A proline on a loop of the target, a GAF domain-containing protein from Actinomycetes, rests against the first helix of an 89-residue minibinder. All structures and binding effects here are computed, not measured.

Target sequence: MDATVTLRAPMRSRDDRVDHDATLERALGLGLVGMGAARDERAERRLDRFVAVPDGSYAWTKTGAGLHLGRIVGPHQVDTTEDAARVDLVHVRACDWLPDPVDPALVPEQVSYAFSRGGRNLQRIGTPGAGERTAAVWDALS

Starting binder: DEERYRRYLNSYKRRLFNVARDLLRAARRGQLPAMADVMRRILQSRLRAASPEKRQIFRDAAREVIEELEARGSPDDLEQAALLREALA

Modelled complex:
């Protein structure tokens, strides 16, 4: 019943030893969005919020090729494989990533700003208009 | 639209090649049941949410990936194809 949201999901691990490009390769390649192990109460609350995000909500991530848009289309799962641990992407949900990065001319300014500002993984992009413009990009490109 | 079909087909094929590679790696590390379970649940979620058109494009991609692996024919390629067939069964 809750309204869908739009997430900033850089998926960067807090563990500096993790190869971030490998994390993004796994996420985009297998159709995932998520976060690493929850090691403190703040991370546990972030995980709880991520679990509660409605299906149909959007996620943006960033690679060297640009900004990618996907839709969250499944429940939270715990991935106990060594590959998931290696890239610190163990709490995941199925994500229908668009085939290509979104043309920079189509990326909403609110999304570009969110990534330039930084912040924690899986934060909601609450800037007015971000959700509506993201949905419009999805409708145009999917 | 032929261009849209090809874009999705190629994207799904890239993803399925990655799945096949990851299944083989998991098998060699003794983690195949866990990896296959996670991948099957993820793929099922995406397919349930997909339109009939996208489901068909996914099936086309799966067929092409398996055929390409089998045509390459190395021991690794053949094992990847077999693992992918089982995971998608």
């Amino acid at each position: 019943m809750d309204a869908t949201v739009t997430l900033r999901a850089p998926m960067r691990s807090r563990d500096d030893r993790v190869d971030h490009d490998a994390t993004l390769e796994r996420a985009l390649g297998l159709g995932l969005v998520g976060m690493g192990a929850a090691r403190d109460e703040r991370a546990e609350r972030r995980l709880d919020r991520f679990v509660a995000v409605p299906d149909g909500s959007y996620a943006w991530t960033k690679t060297g090729a640009g900004l990618h848009l996907g839709r969250i289309v499944g429940p939270h799962q715990v991935d106990t494989t060594e590959d998931a641990a290696r890239v610190d992407l163990v709490h995941v949900r199925a994500c229908d990533w668009l085939p290509d990065p979104v043309d920079p001319a189509l990326v909403p300014e609110q999304v570009s700003y969110a990534f330039s500002r930084g912040g924690r993984n899986l934060q909601r992009i609450g800037t007015p208009g971000a959700g509506e413009r993201t949905a419009a990009v999805w409708d145009a490109l999917s | 639209d032929e261009e849209r079909y090809r874009r999705y087909l190629n994207s799904y094929k890239r993803r399925l090649f990655n799945v096949a590679r990851d299944l083989l790696r998991a098998a060699r590390r003794g983690q195949l049941p866990a990896m296959a379970d996670v991948m099957r649940r993820i793929l099922q979620s995406r397919l349930r949410a997909a339109s009939p058109e996208k489901r068909q494009i996914f099936r086309d991609a799966a067929r092409e990936v398996i055929e390409e692996l089998e045509a390459r024919g190395s021991p690794d390629d053949l094992e990847q194809a077999a693992l992918l067939r089982e995971a998608l069964a």

Each design alters the parent sequence, the best binder so far, and is compared with it. Only improvements are carried forward.

## Design 1: Val38

Binder Val38, on helix 2, lies against target Asp79. What does changing valine 38 to lysine do?

Prediction: The design is predicted to bind much worse. Lysine keeps that contact and hydrogen-bonds to the target's Val78 backbone, while binder Gln31 loses its packing against target Glu82. A long side chain may fit poorly here.

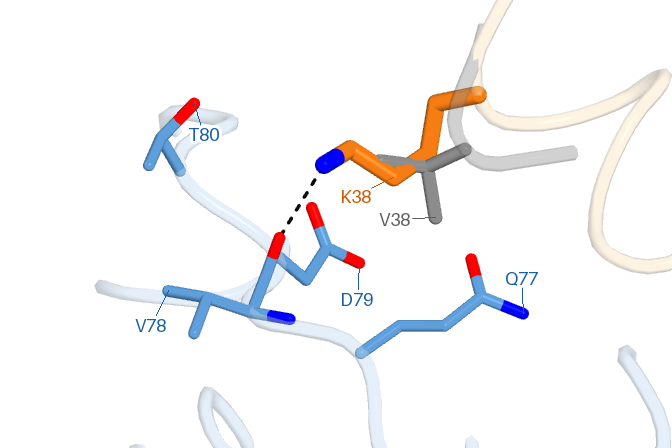
Valine 38 to lysine, with the old side chain gray, the new one orange, and target Gln77, Val78, Asp79 and Thr80 blue. Each close-up shows one of several predicted models, with close polar atoms joined by dashes; the description keeps to bonds found in a majority of the models.

## Design 2: Arg14 and Arg21

On binder helix 1, Arg14 grazes target Pro99 and Arg21 has no lasting contact. What about arginine 14 to glutamate with arginine 21 to valine?

Prediction: Computed binding is about the same. Neither new residue engages the target, suggesting peripheral positions.

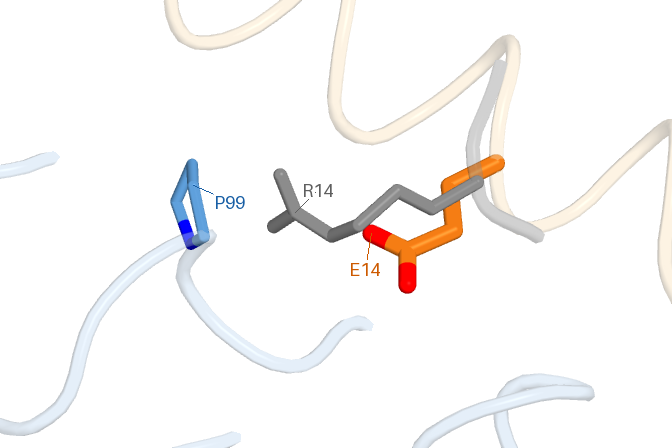
Arginine 14 to glutamate, with target Pro99.

## Design 3: Asp22 and Val38

Binder Asp22, on helix 1, forms a salt bridge with target Arg26 near like-charged Asp83; binder Val38 meets target Asp79. How do aspartate 22 to isoleucine and valine 38 to methionine fare?

Prediction: The pair is computed to be unfavorable. Isoleucine trades the bridge for contact with target Leu30, and methionine stays against Asp79. Binder Arg7 and Gln31 lose packing, but neither substitution can be blamed alone.

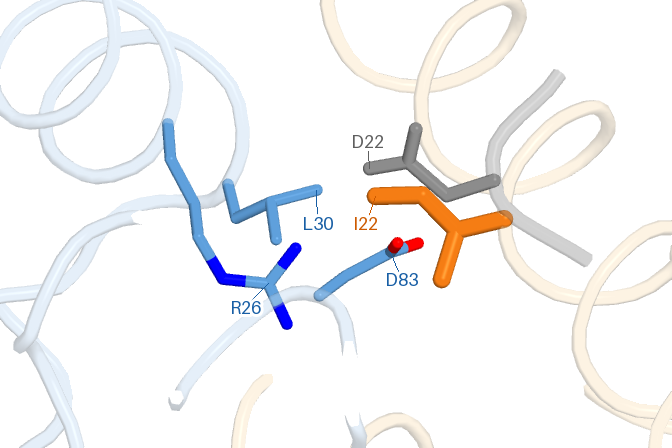
Aspartate 22 to isoleucine, with target Arg26, Leu30 and Asp83.

## Design 4: Ser45

Binder Ser45, on helix 2, brushes target Val73, Gly74, Pro75, Gln77 and Ala94. What follows from serine 45 to leucine?

Prediction: This is computed to be strongly unfavorable. No reliable bound arrangement emerges, perhaps because leucine is too large for the space.

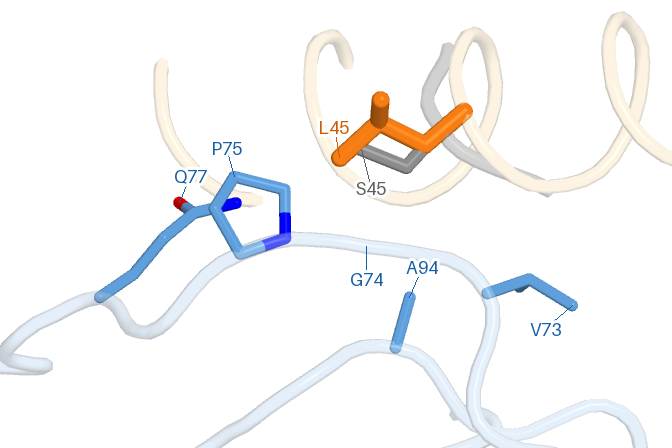
Serine 45 to leucine, with target Val73, Gly74, Pro75, Gln77 and Ala94.

## Design 5: Arg21 and Gln31

Binder Arg21 lacks a steady partner, while Gln31, on helix 2, touches target Glu82 and hydrogen-bonds to its backbone. What about arginine 21 to alanine with glutamine 31 to tyrosine?

Prediction: The design is predicted to bind worse. Tyrosine contacts target Thr81 and Glu82 and hydrogen-bonds to Asp83. The backbone bond and binder Arg29's bridge to target Asp83 disappear, which may contribute, though neither substitution is isolated.

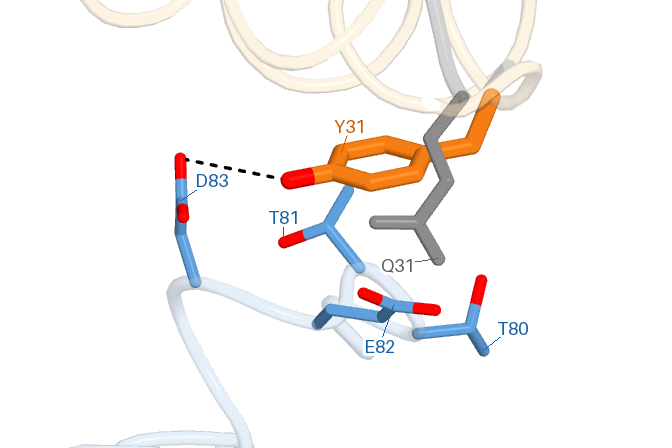
Glutamine 31 to tyrosine, with target Thr80 through Asp83.

## Design 6: Arg29

Binder Arg29, late in helix 1, forms salt bridges with target Glu82 and Asp83. How does arginine 29 to proline fare?

Prediction: The substitution is computed to be unfavorable. Proline only skims target Glu82, and binder Arg46 loses contact with target Val73. Lacking a backbone amide hydrogen, proline may distort the helix.

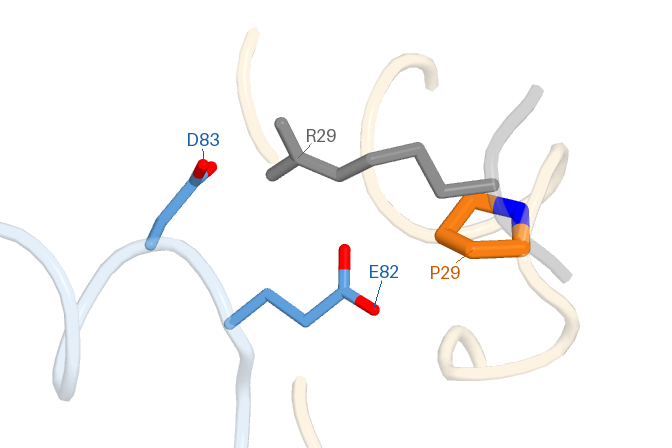
Arginine 29 to proline, with target Glu82 and Asp83.

## Design 7: Ser45

Binder Ser45 sits lightly against the target around Val73 and Ala94. What does serine 45 to threonine do?

Prediction: Much worse binding is predicted. Threonine presses against target Ala94, and binder Val19 reaches target Leu30, but binder Ile42 and Arg46 lose target Ala94 and Val73, respectively. Even one extra methyl group apparently displaces neighbors.

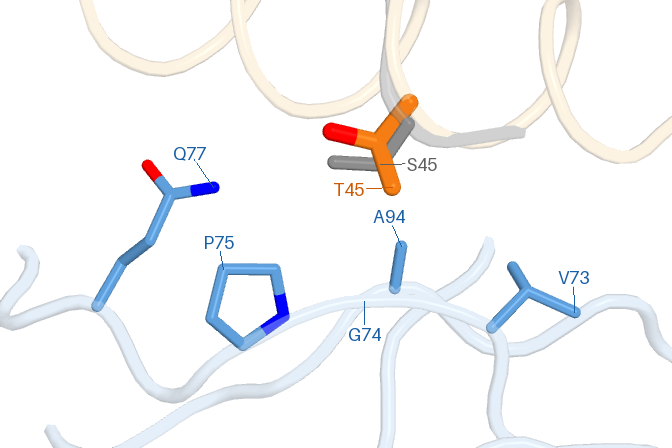
Serine 45 to threonine, with target Val73, Gly74, Pro75, Gln77 and Ala94.

## Design 8: Asp22

Binder Asp22 pairs with target Arg26, close to Asp83. What happens with aspartate 22 to leucine?

Prediction: The change is computed to be roughly neutral. Leucine meets target Leu30, while binder Arg46 loses target Ala94. Nonpolar contact and reduced charge repulsion may offset the lost salt bridge.

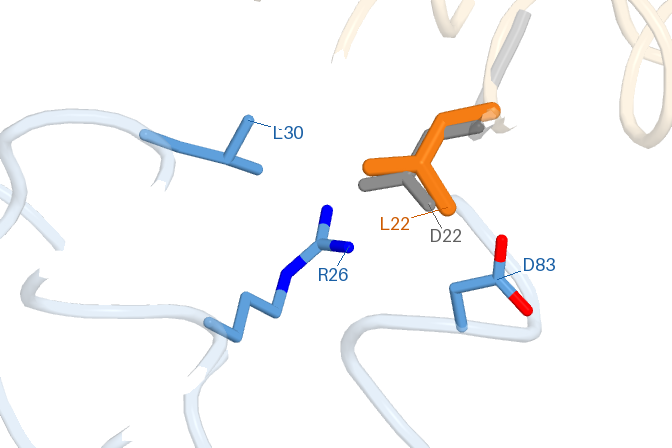
Aspartate 22 to leucine, with target Arg26, Leu30 and Asp83.

## Design 9: Arg25 and Lys54

Binder Arg25 (helix 1) and Lys54 (helix 3) form salt bridges with target Asp83 and Asp96, respectively. What about arginine 25 to lysine with lysine 54 to phenylalanine?

Prediction: Together they are computed to be highly unfavorable, and the binder cannot be placed reliably. Lysine has less reach than arginine and phenylalanine has no charge, so both bridges may suffer, but the cause is unresolved.

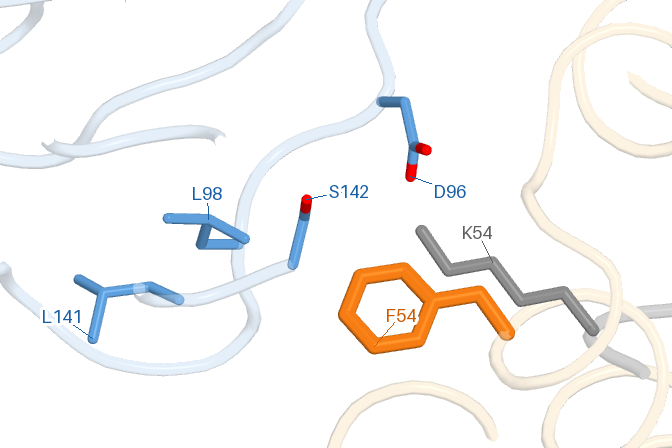
Lysine 54 to phenylalanine, with target Asp96, Leu98, Leu141 and Ser142.

## Design 10: Ala34

Binder Ala34, on helix 2, grazes target Thr80 and Thr81. What does alanine 34 to glutamate do?

Prediction: Predicted binding hardly changes, although binder Arg46 loses its packing. Glutamate touches the same threonines just as lightly, probably remaining in solvent.

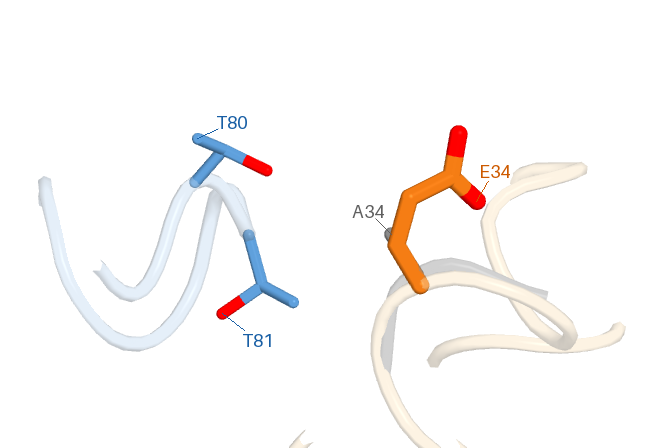
Alanine 34 to glutamate, with target Thr80 and Thr81.

## Design 11: Arg46

Binder Arg46, on helix 2, rests on target Val73 and Ala94. How does arginine 46 to leucine fare?

Prediction: The design is predicted to bind better and becomes the parent sequence. Leucine lies along target Ala94, Cys95 and Asp96. Binder Arg15 gains target Leu30 but loses its hydrogen bond to Trp97, and binder Arg7 leaves target Pro99. A compact nonpolar side chain probably fits this strand better.

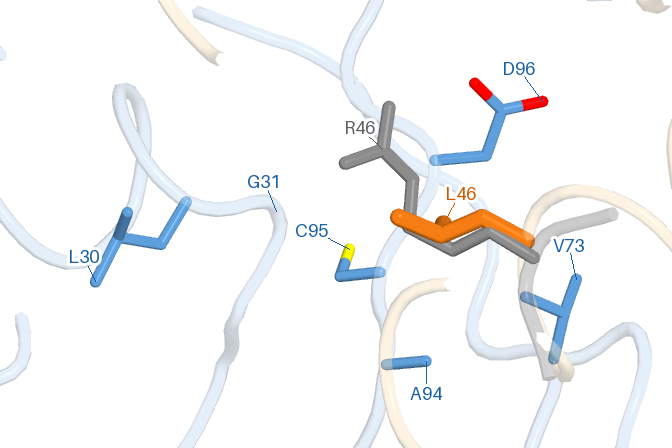
Arginine 46 to leucine, with target residues including Val73, Ala94, Cys95 and Asp96.

## Design 12: Arg29

Binder Arg29 pairs with target Glu82 and Asp83, near the target's positive Arg86. What follows from arginine 29 to glutamine?

Prediction: Little change in binding is computed. Glutamine only brushes these residues, so relief from repulsion may balance the lost bridges.

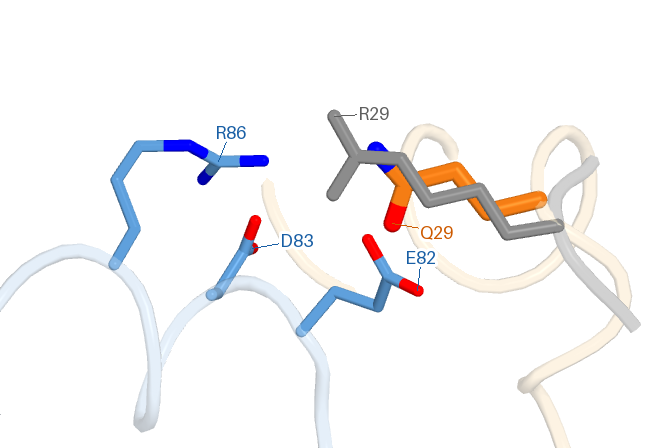
Arginine 29 to glutamine, with target Glu82, Asp83 and Arg86.

## Design 13: Ser11 and Asp22

On binder helix 1, Ser11 touches target Pro99 and Asp22 pairs with target Arg26. What about serine 11 to tyrosine with aspartate 22 to glutamate?

Prediction: The pair is computed to be favorable, and both enter the parent sequence. Tyrosine keeps target Pro99 and hydrogen-bonds to the Trp97 backbone; glutamate keeps the bridge and reaches target Leu30. Binder Arg15 gains hydrogen bonds to the target backbone, while binder Lys54 loses its bridge. Longer reach may help at either position, but the credit cannot be divided.

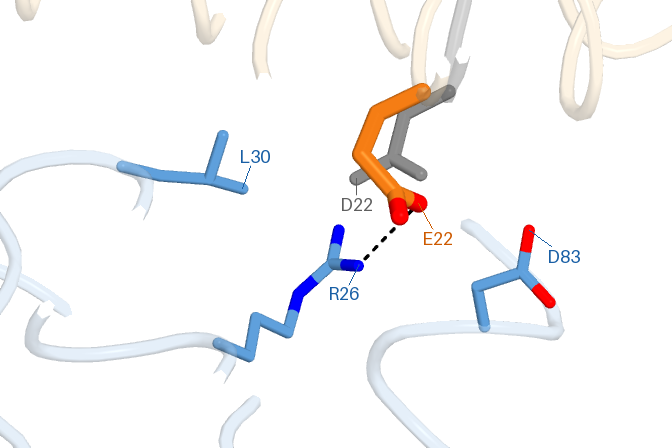
Aspartate 22 to glutamate, with target Arg26, Leu30 and Asp83.

## Design 14: Arg15

Binder Arg15, on helix 1, hydrogen-bonds to the backbone of target Leu28 and Gly29 and lies against Gly29 and Leu30. What does arginine 15 to phenylalanine do?

Prediction: Binding is predicted to be worse. The ring keeps only target Leu30, and binder Arg7, Arg29 and Leu46 each lose packing. A rigid aromatic group may sit badly against this loop.

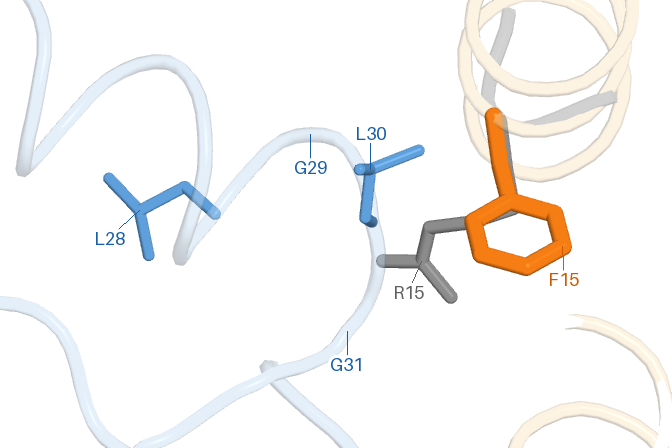
Arginine 15 to phenylalanine, with target Leu28 through Gly31.

## Design 15: Arg29

Binder Arg29 both touches and forms salt bridges with target Glu82 and Asp83. How does arginine 29 to lysine fare?

Prediction: It is predicted to bind about as well. Lysine retains just the bridge to target Asp83, suggesting that the other is dispensable.

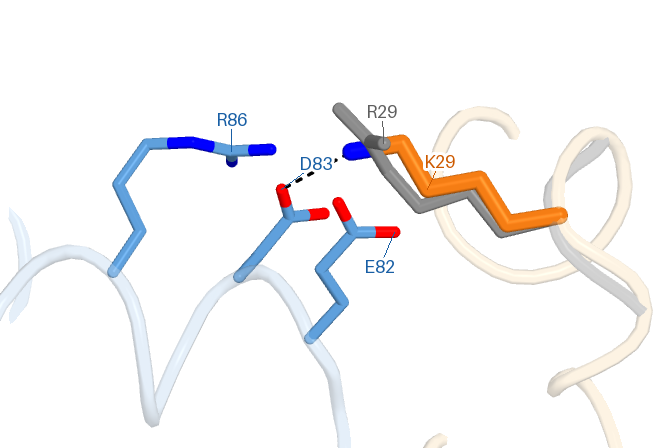
Arginine 29 to lysine, with target Glu82, Asp83 and Arg86.

## Design 16: Arg15 and Gln31

Binder Arg15 engages target Leu28 through Leu30, and binder Gln31 meets target Thr81 and Glu82. What about arginine 15 to glutamine with glutamine 31 to glutamate?

Prediction: The combination is computed to be about neutral. The new glutamine only skims the loop, glutamate keeps target Thr81 and the Glu82 backbone bond, and binder Tyr8 gains target Ser142. Unless these compensate, the arginine's hydrogen bonds seem inessential.

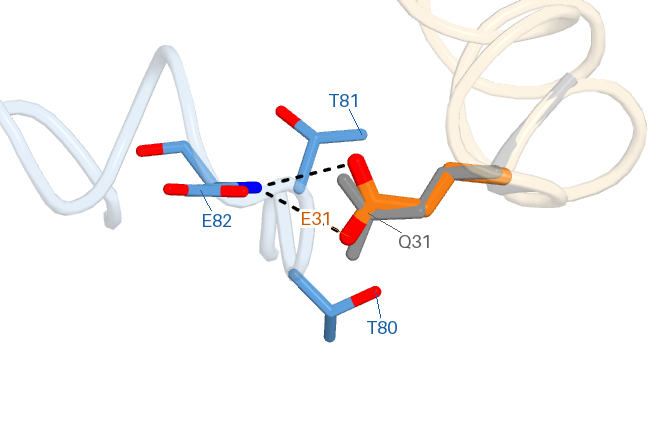
Glutamine 31 to glutamate, with target Thr80, Thr81 and Glu82.

## Design 17: Ala34

Binder Ala34 lightly contacts target Thr80 and Thr81. What happens with alanine 34 to valine?

Prediction: Computed binding stays much the same. Valine settles against target Thr81, while binder Arg25 loses its bridge to target Asp83, possibly cancelling any gain.

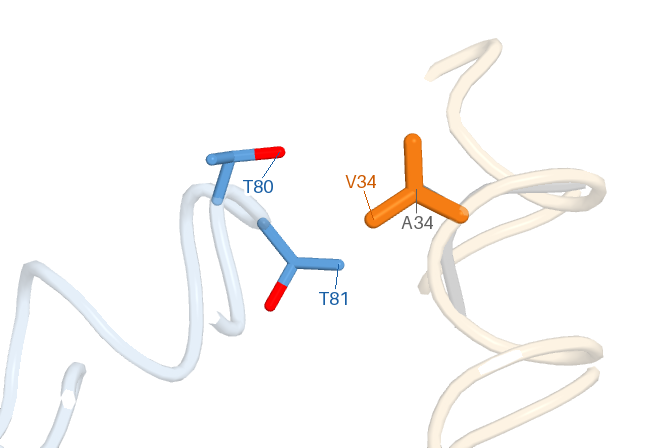
Alanine 34 to valine, with target Thr80 and Thr81.

## What the predictions favor

The best is design 13, predicted to bind far better than the start, with a confidently modelled interface. It carries serine 11 to tyrosine, aspartate 22 to glutamate and arginine 46 to leucine.

Final binder: DEERYRRYLNYYKRRLFNVARELLRAARRGQLPAMADVMRRILQSLLRAASPEKRQIFRDAAREVIEELEARGSPDDLEQAALLREALA

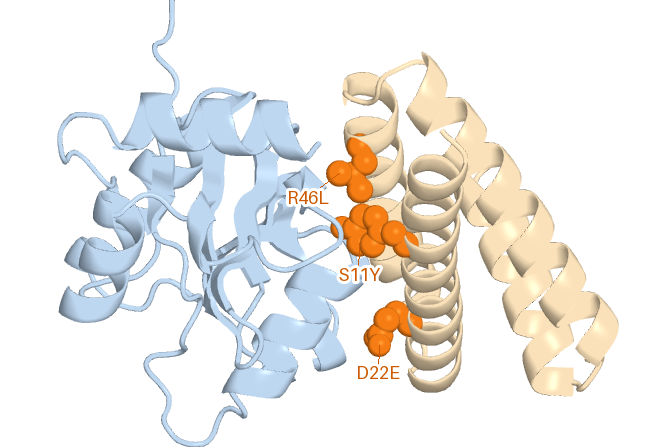
The final complex, with the target pale blue, the binder pale orange and side chains that differ from the start as orange spheres.

On binder helix 2, the predictions favor nonpolar side chains against the target's strands: Leu46 along target Ala94 through Asp96, beside binder Ile42 and Val38. Position 45 should stay as small as serine.

On helix 1, they favor Tyr11 and Glu22 together, the tyrosine reaching target Trp97 and Pro99, the glutamate target Arg26 and Leu30. Polar side chains suit binder positions 15, 29 and 31, and position 34 is permissive.

They argue against bulk or branching at binder position 45, lysine at 38, proline at 29 and phenylalanine at 15, and against combining lysine at 25 with phenylalanine at 54.